# Designing a minibinder against isopentenyl-diphosphate delta-isomerase

A phenylalanine projects from a helix in the middle of this site, with charged side chains close by and tyrosines farther out. It belongs to the target, an isopentenyl-diphosphate delta-isomerase from Bacteria candidate phyla, and a 79-residue minibinder lays two helices against the surrounding surface. Every structure and binding outcome here is computed, not measured.

Target sequence: MVLLVNKNDEPQGFYDKFKAHREVKLHRAFSILIFNKKGQLLLQQRSKYKLIAPYLWSNTCCSHPLQGGLIGVIKEAQERLQEEMGFTCPLKLAFKFQYKVQYGYFFENEVDYVLIGKYEKNPKPNKKEALSWKWVNISALKEDIKQNPEKYTYWLKLILQNNAFKVA

Starting binder sequence: DQVKRDRIEALIYSFEEELKSIIKRYPSEGRGTVSVVIRIRGDRASLTMRARGFSEEAKRELRTNADSFLETLRMMLRD

In silico complex, binder last:
């Protein structure tokens, strides 16, 4: 299931996950960005089991919340972070943005909640979800995306280019 | 061809994870069971699902998810 939303991010009901991605339905998502004290961002490499953008490097963690309100979205995101990356931490909403992208048979069409947190230890990822991880400097990351854009998810590039983006 | 097999495997994994998520969201007084058999022959596929120990609402969601998965699987197989 995903939560469908309109362009004003108002809940429109639940819809089948596979159909939403094939029919390009606008739905809610979150993107988690975890920073350490050095200001480095934790990336994951998406596993072959990810339907969308397998093997690409992406922000710390993403998924599709079913909760209608921000508090619930944050709670779901903190739980998913634990399940996927082996740790959790407090998260805060930095900004929202909307994007659409196609990867093979599937489309992402999302109102994406960009959630920021802090954590110092290395993750212990679920290998079915995340193949690898690394801490990166934002300046170096932006340069590598410019030179090798095919290594990274489309939404990671958009997040880093957003005027509201700030290193935490 | 290996790419196609990997994509089908990823679809099956996503289906399994969605079934687990649905089961968690519906209370059950006993141990509920879901069994799924997927048959693939060339570019054709069929699915048989049996759900026991779940409410009618849960069974409807499980069936809706399975039908959507099968539609997607058939699409990938024909490509």
């Amino acid at each position: 299931m995903v939560l469908l939303v309109n362009k004003n991010d108002e809940p429109q009901g639940f819809y089948d996950k596979f159909k939403a991605h094939r029919e390009v339905k606008l739905h809610r998502a979150f993107s988690i960005l975890i920073f350490n004290k050095k200001g480095q961002l934790l990336l994951q490499q998406r596993s072959k089991y990810k339907l969308i953008a397998p093997y690409l490097w992406s922000n710390t963690c993403c998924s599709h919340p079913l909760q209608g309100g921000l508090i619930g979205v944050i709670k779901e995101a903190q739980e998913r972070l634990q399940e996927e990356m082996g740790f959790t931490c407090p998260l805060k909403l930095a900004f929202k943005f909307q994007y659409k992208v196609q990867y093979g048979y599937f489309f992402e069409n999302e109102v994406d909640y960009v959630l920021i947190g802090k954590y110092e230890k290395n993750p212990k990822p679920n290998k079915k979800e995340a193949l690898s991880w690394k801490w990166v400097n934002i300046s170096a990351l932006k340069e590598d995306i410019k030179q090798n854009p095919e290594k990274y998810t489309y939404w990671l590039k958009l997040i880093l280019q957003n005027n509201a983006f700030k290193v935490a | 061809d290996q790419v196609k097999r990997d994509r089908i495997e990823a679809l099956i994994y996503s289906f399994e994870e969605e079934l687990k998520s649905i089961i968690k969201r519906y209370p059950s007084e006993g141990r509920g069971t879901v069994s799924v058999v997927i048959r693939i022959r060339g570019d054709r596929a069929s699915l048989t699902m049996r759900a026991r120990g779940f409410s009618e609402e849960a069974k409807r969601e499980l069936r809706t998810n399975a039908d959507s998965f099968l539609e997607t699987l058939r699409m990938m197989l024909r490509d």

That phenylalanine is the target's Phe18, initially met by binder Leu11 and Ser14 from the first helix and Ser68 and Phe69 from the second. Every replacement is in the binder, and each design is compared with the working design, the best one so far.

## Around the target's Phe18

Bottom line on Asn65 to Lys, Phe69 to Met and Thr72 to Gln, all in the second helix: much poorer predicted binding. Lys65 gains a salt bridge to target Asp16, and Met69 still meets target Phe18. Gln72 keeps the hydrogen bond to target Arg22 but no longer packs against it, and binder Glu61 leaves target Met1. Looser packing may outweigh the new charge pair, though no single replacement can be blamed.

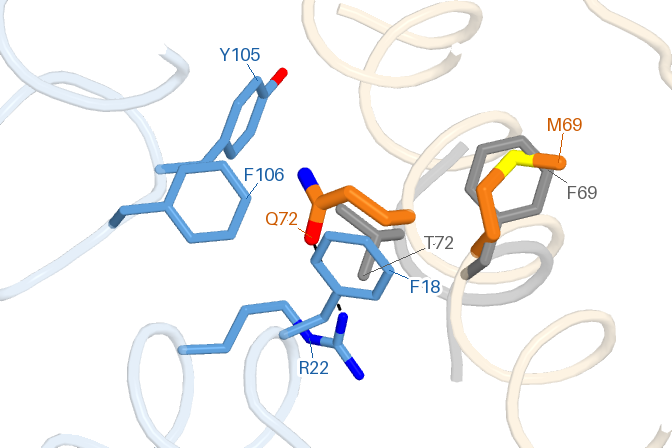
Thr72 to Gln and Phe69 to Met near target Phe18, Arg22, Tyr105 and Phe106, with old side chains gray, new ones orange and target residues blue. These views use one predicted model apiece and draw its polar contacts as dashes; the text goes by what most predictions agree on, which may be fewer bonds.

Ser14 to Glu: predicted binding holds steady versus the working design. The longer side chain stays against target Phe18, reaches Leu51 and forms a salt bridge with Lys17. The cost of stripping water from these charges may offset the added contacts, and the serine stays.

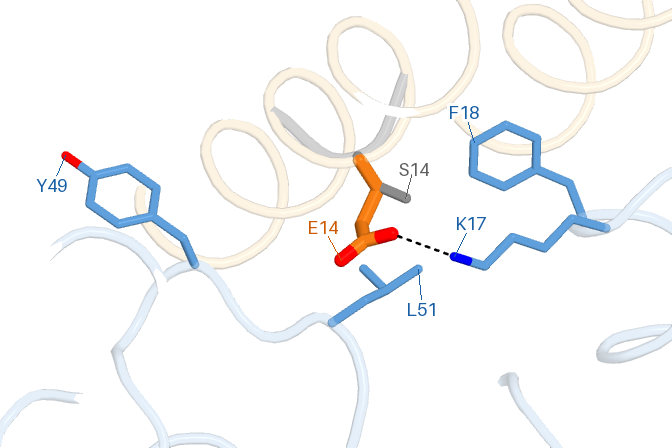
Ser14 to Glu beside target Lys17, Phe18, Tyr49 and Leu51.

On the matter of Glu18 to Lys, in the first helix, predicted binding suffers badly. The glutamate accepts a hydrogen bond from the backbone of target Met1, whereas the lysine variant cannot be placed reliably on the target. Lysine cannot accept that bond, and its charge probably repels the nearby target Lys17.

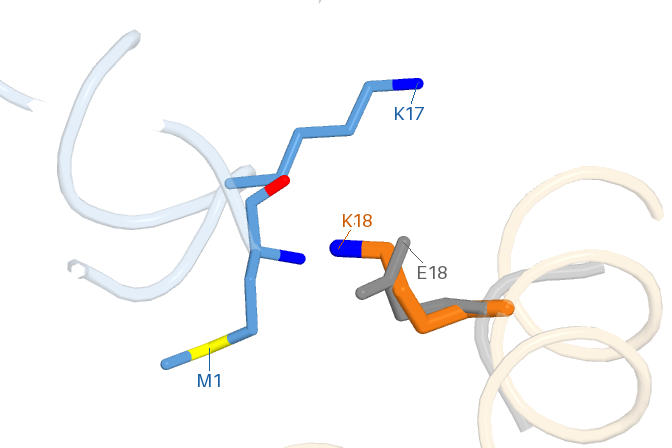
Glu18 to Lys near target Met1 and Lys17.

## The second helix, from target Arg22 to Asp16

After Thr72 to Ile, the binder is expected to show a clear gain in affinity over the working design. Isoleucine gives up the hydrogen bond to target Arg22 but lies against Phe18 as well as Arg22 and Phe106. Binder Glu71 loses its salt bridge to Arg22, while binder Phe15, Arg25 and Thr64 pick up contacts. A branched hydrocarbon seems to suit the space between two aromatic rings better than a hydroxyl does. Ile72 is carried forward.

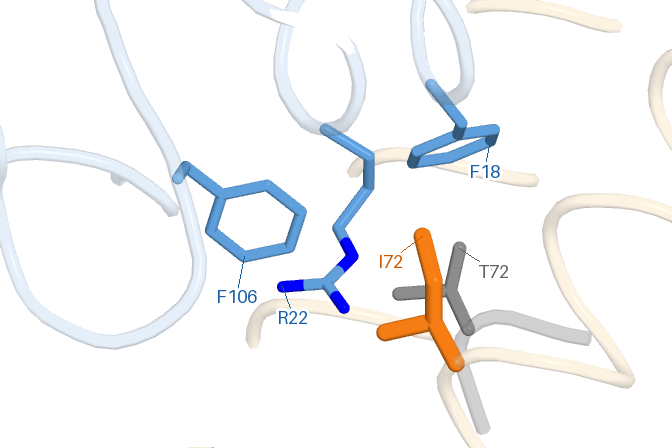
Thr72 to Ile among target Phe18, Arg22 and Phe106.

Bottom line on Thr64 to Ile: predicted binding essentially unaffected. Either side chain rests against target Asp16, and binder Arg25 slips off target Met1. An aspartate presumably offers little reward for extra hydrocarbon, so Thr64 remains.

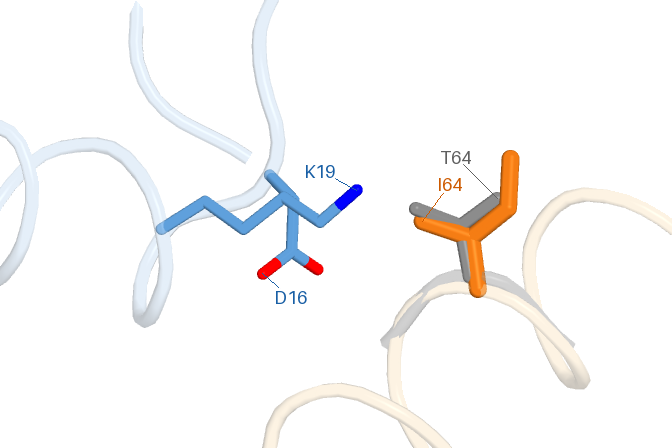
Thr64 to Ile beside target Asp16 and Lys19.

## The first helix, between target Met1 and Pro54

Arg7 to Lys with Glu18 to Lys: predicted binding deteriorates sharply versus the working design. Arg7 had donated a hydrogen bond to the backbone of target Leu51 and leaned on Pro54, but the variant has no dependable modelled position. Lys18 alone has already had that effect, so this says little about Lys7.

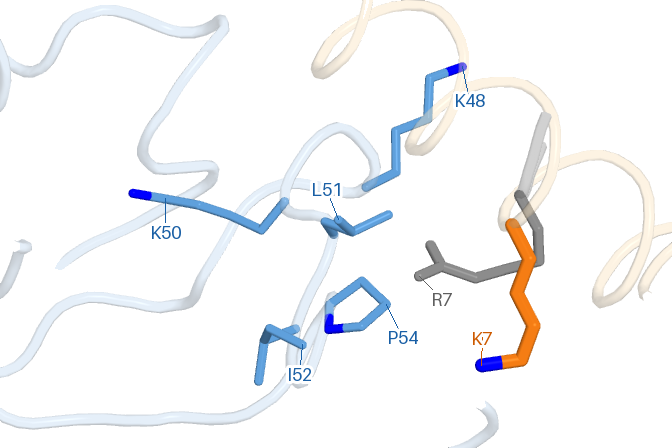
Arg7 to Lys near target Lys48, Lys50, Leu51, Ile52 and Pro54.

On the matter of Tyr13 to Arg, Glu18 to Phe and Asp79 to His, predicted binding suffers severely. The original residues hydrogen-bond to target Glu129, the Met1 backbone and Tyr105, respectively. No trustworthy complex emerges, so the damage cannot be apportioned, although position 18 has again lost its acid.

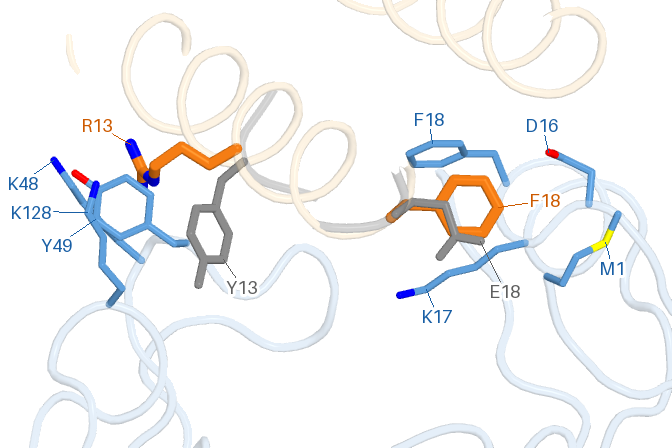
Tyr13 to Arg and Glu18 to Phe, laid onto the earlier design's pose, near target Met1, Lys17, Phe18, Tyr49 and Lys128.

After Glu9 to Trp and Ile72 to Met, the binder is expected to show a large loss in affinity. Trp9 only grazes target Tyr49, and the salt bridges from binder Glu9 and Asp6 to target Lys48 both disappear. In the second helix, Met72 keeps target Arg22 and Phe106 but misses Phe18. Either the lost charge pairing or the altered fit could be responsible.

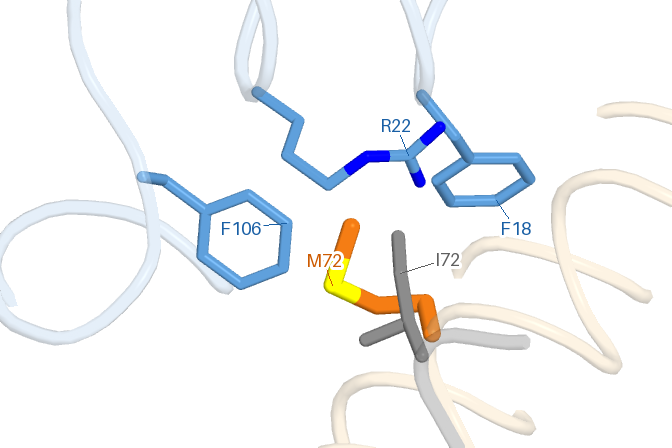
Ile72 to Met among target Phe18, Arg22 and Phe106.

Bottom line on Glu18 to Asp: little change in predicted binding. The shorter acid trades the bond to the target's Met1 backbone for a salt bridge with Lys17. Set beside the lysine result, this suggests that negative charge matters more here than one particular bond. Glu18 is retained.

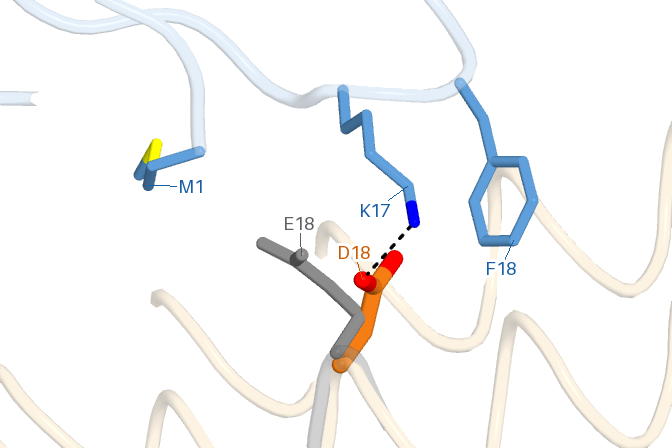
Glu18 to Asp near target Met1, Lys17 and Phe18.

## Along the target's Lys48 and Tyr49 loop

Asp6 to Tyr with Arg7 to Glu: predicted binding falls far below that of the working design. Tyr6 merely brushes target Lys48 and Tyr55, and neither it nor binder Glu9 forms a salt bridge with Lys48. Glu7 abandons target Leu51 and Pro54, as fits an acid unable to donate a hydrogen bond to a backbone carbonyl. The helix probably loses its hold on this loop.

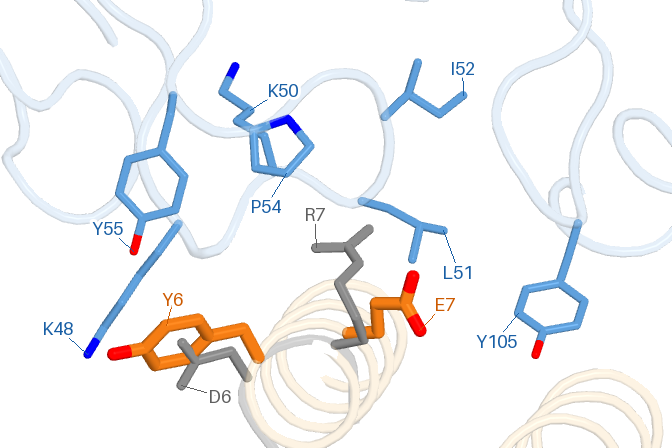
Arg7 to Glu and Asp6 to Tyr near target Lys48, Leu51, Pro54, Tyr55 and Tyr105.

On the matter of Glu9 to Phe, Leu11 to Val and Ser14 to Met, predicted binding plainly suffers. Val11 keeps target Phe18 and Leu51, and Met14 adds Lys17 to those same partners. Phe9, however, hardly reaches target Tyr49, and both salt bridges to Lys48 vanish again. That recurring loss is a plausible cause, though the smaller valine may also contribute.

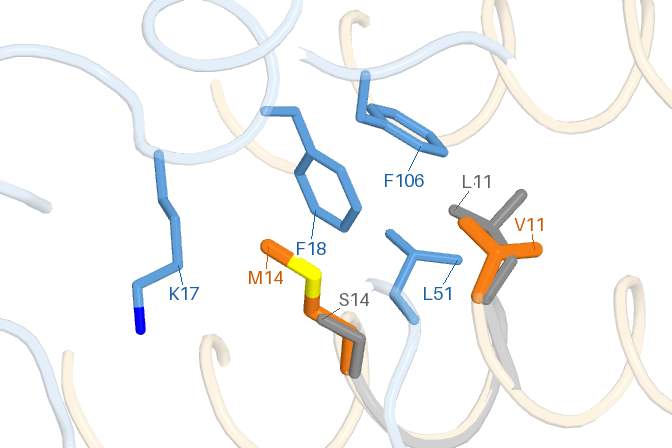
Ser14 to Met and Leu11 to Val near target Lys17, Phe18, Leu51 and Phe106.

After Tyr13 to Lys and Met75 to Glu, modelled affinity drops steeply relative to the working design. The tyrosine lies against target Tyr49, Lys128 and Glu129. Lysine keeps only Tyr49 and brings a positive charge close to Lys128. In the second helix, Glu75 turns a packing contact with target Arg22 into a salt bridge, which does not rescue the design.

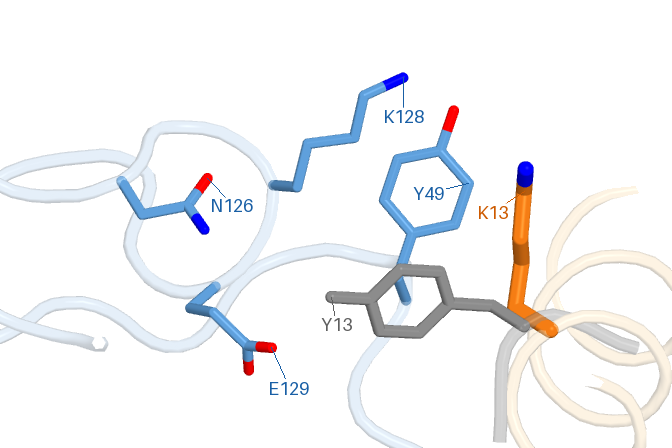
Tyr13 to Lys near target Tyr49, Asn126, Lys128 and Glu129.

Bottom line on Tyr13 to Arg, Ser14 to Asp and Asn65 to Leu: far poorer predicted binding. Arg13 likewise sets its charge beside target Lys128 and loses Glu129. Asp14 pairs with target Lys17 but drops Leu51, Leu65 stays against target Phe18, and binder Glu9 loses target Lys48. A basic residue at 13 is a recurring suspect, although it is never tested alone.

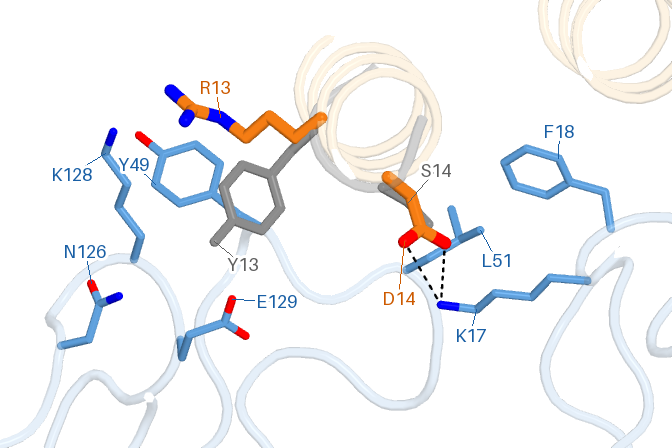
Tyr13 to Arg and Ser14 to Asp near target Lys17, Phe18, Tyr49, Leu51, Lys128 and Glu129.

## The middle and ends of the first helix

Ser14 to Glu, Phe15 to Tyr and Glu61 to Asp: predicted binding improves over the working design. Glu14 adds the salt bridge to target Lys17 while keeping Phe18 and Leu51. Tyr15 meets target Phe18 as the phenylalanine did, and the shorter Asp61, in the second helix, nearly loses target Met1. Glu14 alone made no clear difference to the starting design, so the contacts leave the source of the gain unsettled. All three replacements are carried forward.

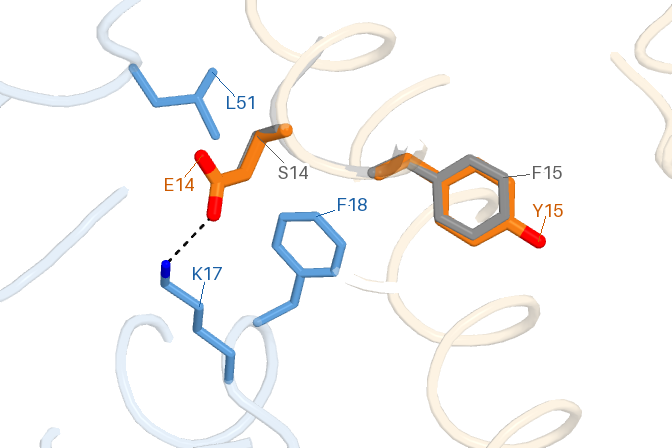
Ser14 to Glu and Phe15 to Tyr beside target Lys17, Phe18 and Leu51.

On the matter of Arg7 to Met and Tyr13 to Phe, predicted binding is about the same. Met7 exchanges target Lys50, Leu51 and Pro54 for Tyr105, and binder Asp6 loses its salt bridge. Phe13 stays against target Tyr49 and Lys128 without the hydrogen bond to Glu129. The ring therefore seems more important than its hydroxyl, and Arg7 looks replaceable in this pairing. Neither replacement is kept.

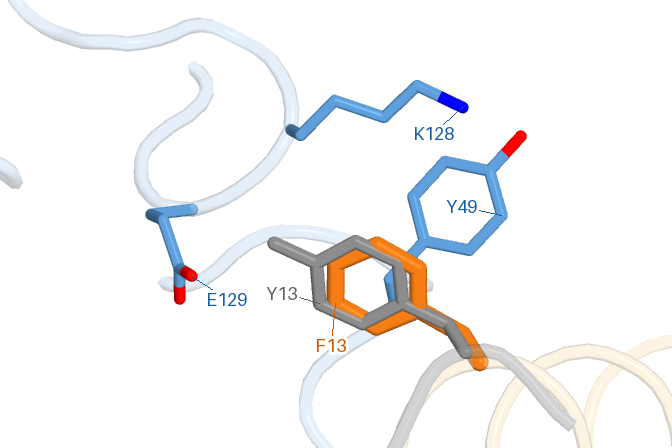
Tyr13 to Phe near target Tyr49, Lys128 and Glu129.

After Arg25 to Phe and Glu29 to Asp, the binder is predicted to gain affinity over the working design. Arg25 touches target Met1 and Phe14, whereas Phe25 sits against target Phe14 and Leu66, a nonpolar pair well suited to a ring. Loop position 29 has no lasting target contact in either form. Phe25 is thus the likelier contributor, though it is not isolated, and both are kept.

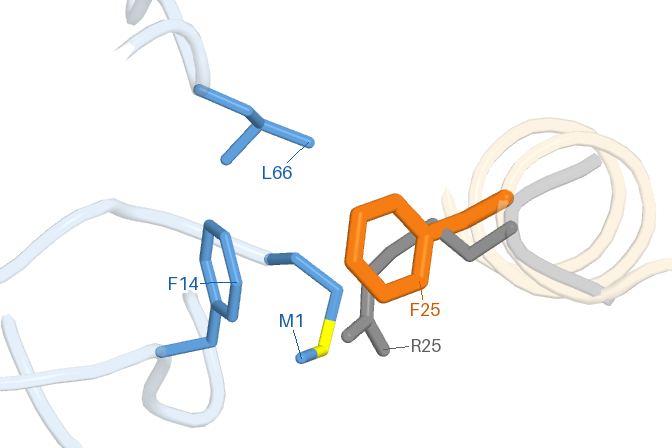
Arg25 to Phe near target Met1, Phe14 and Leu66.

## The whole interface

This last design is the best overall, with a confidently modelled interface and far better predicted binding than the start. It carries Glu14, Tyr15, Phe25, Asp29, Asp61 and Ile72.

Final binder sequence: DQVKRDRIEALIYEYEEELKSIIKFYPSDGRGTVSVVIRIRGDRASLTMRARGFSEEAKRDLRTNADSFLEILRMMLRD

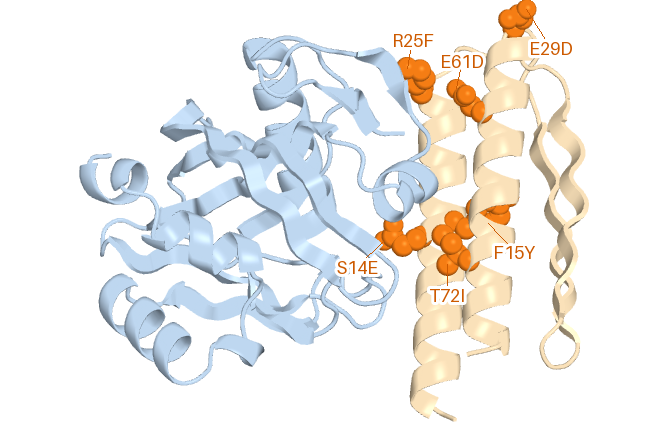
The final complex, with the target pale blue, the binder pale orange and side chains that differ from the start as orange spheres.

The predictions favor a largely nonpolar collar around target Phe18, formed by binder Leu11, Tyr15, Phe69 and Ile72. Isoleucine at 72, which also reaches target Arg22 and Phe106, is the only replacement shown to help on its own. Binder Met75 and Met76 extend the packing to target Tyr105. Rings appear to suit binder position 13, against target Tyr49 and Lys128, and position 25, against target Phe14 and Leu66.

Around this core, the predictions favor acids facing the target's lysines: Glu or Asp at binder position 18 near Lys17 and Met1, Glu9 toward Lys48, and Glu14 as a compatible addition. They argue against lysine at 18 and, on evidence from combined replacements, against positive charge at 13, aromatics at 9, and Tyr6 paired with Glu7. A new salt bridge alone is no assurance of better predicted binding, especially when packing is given up to make it.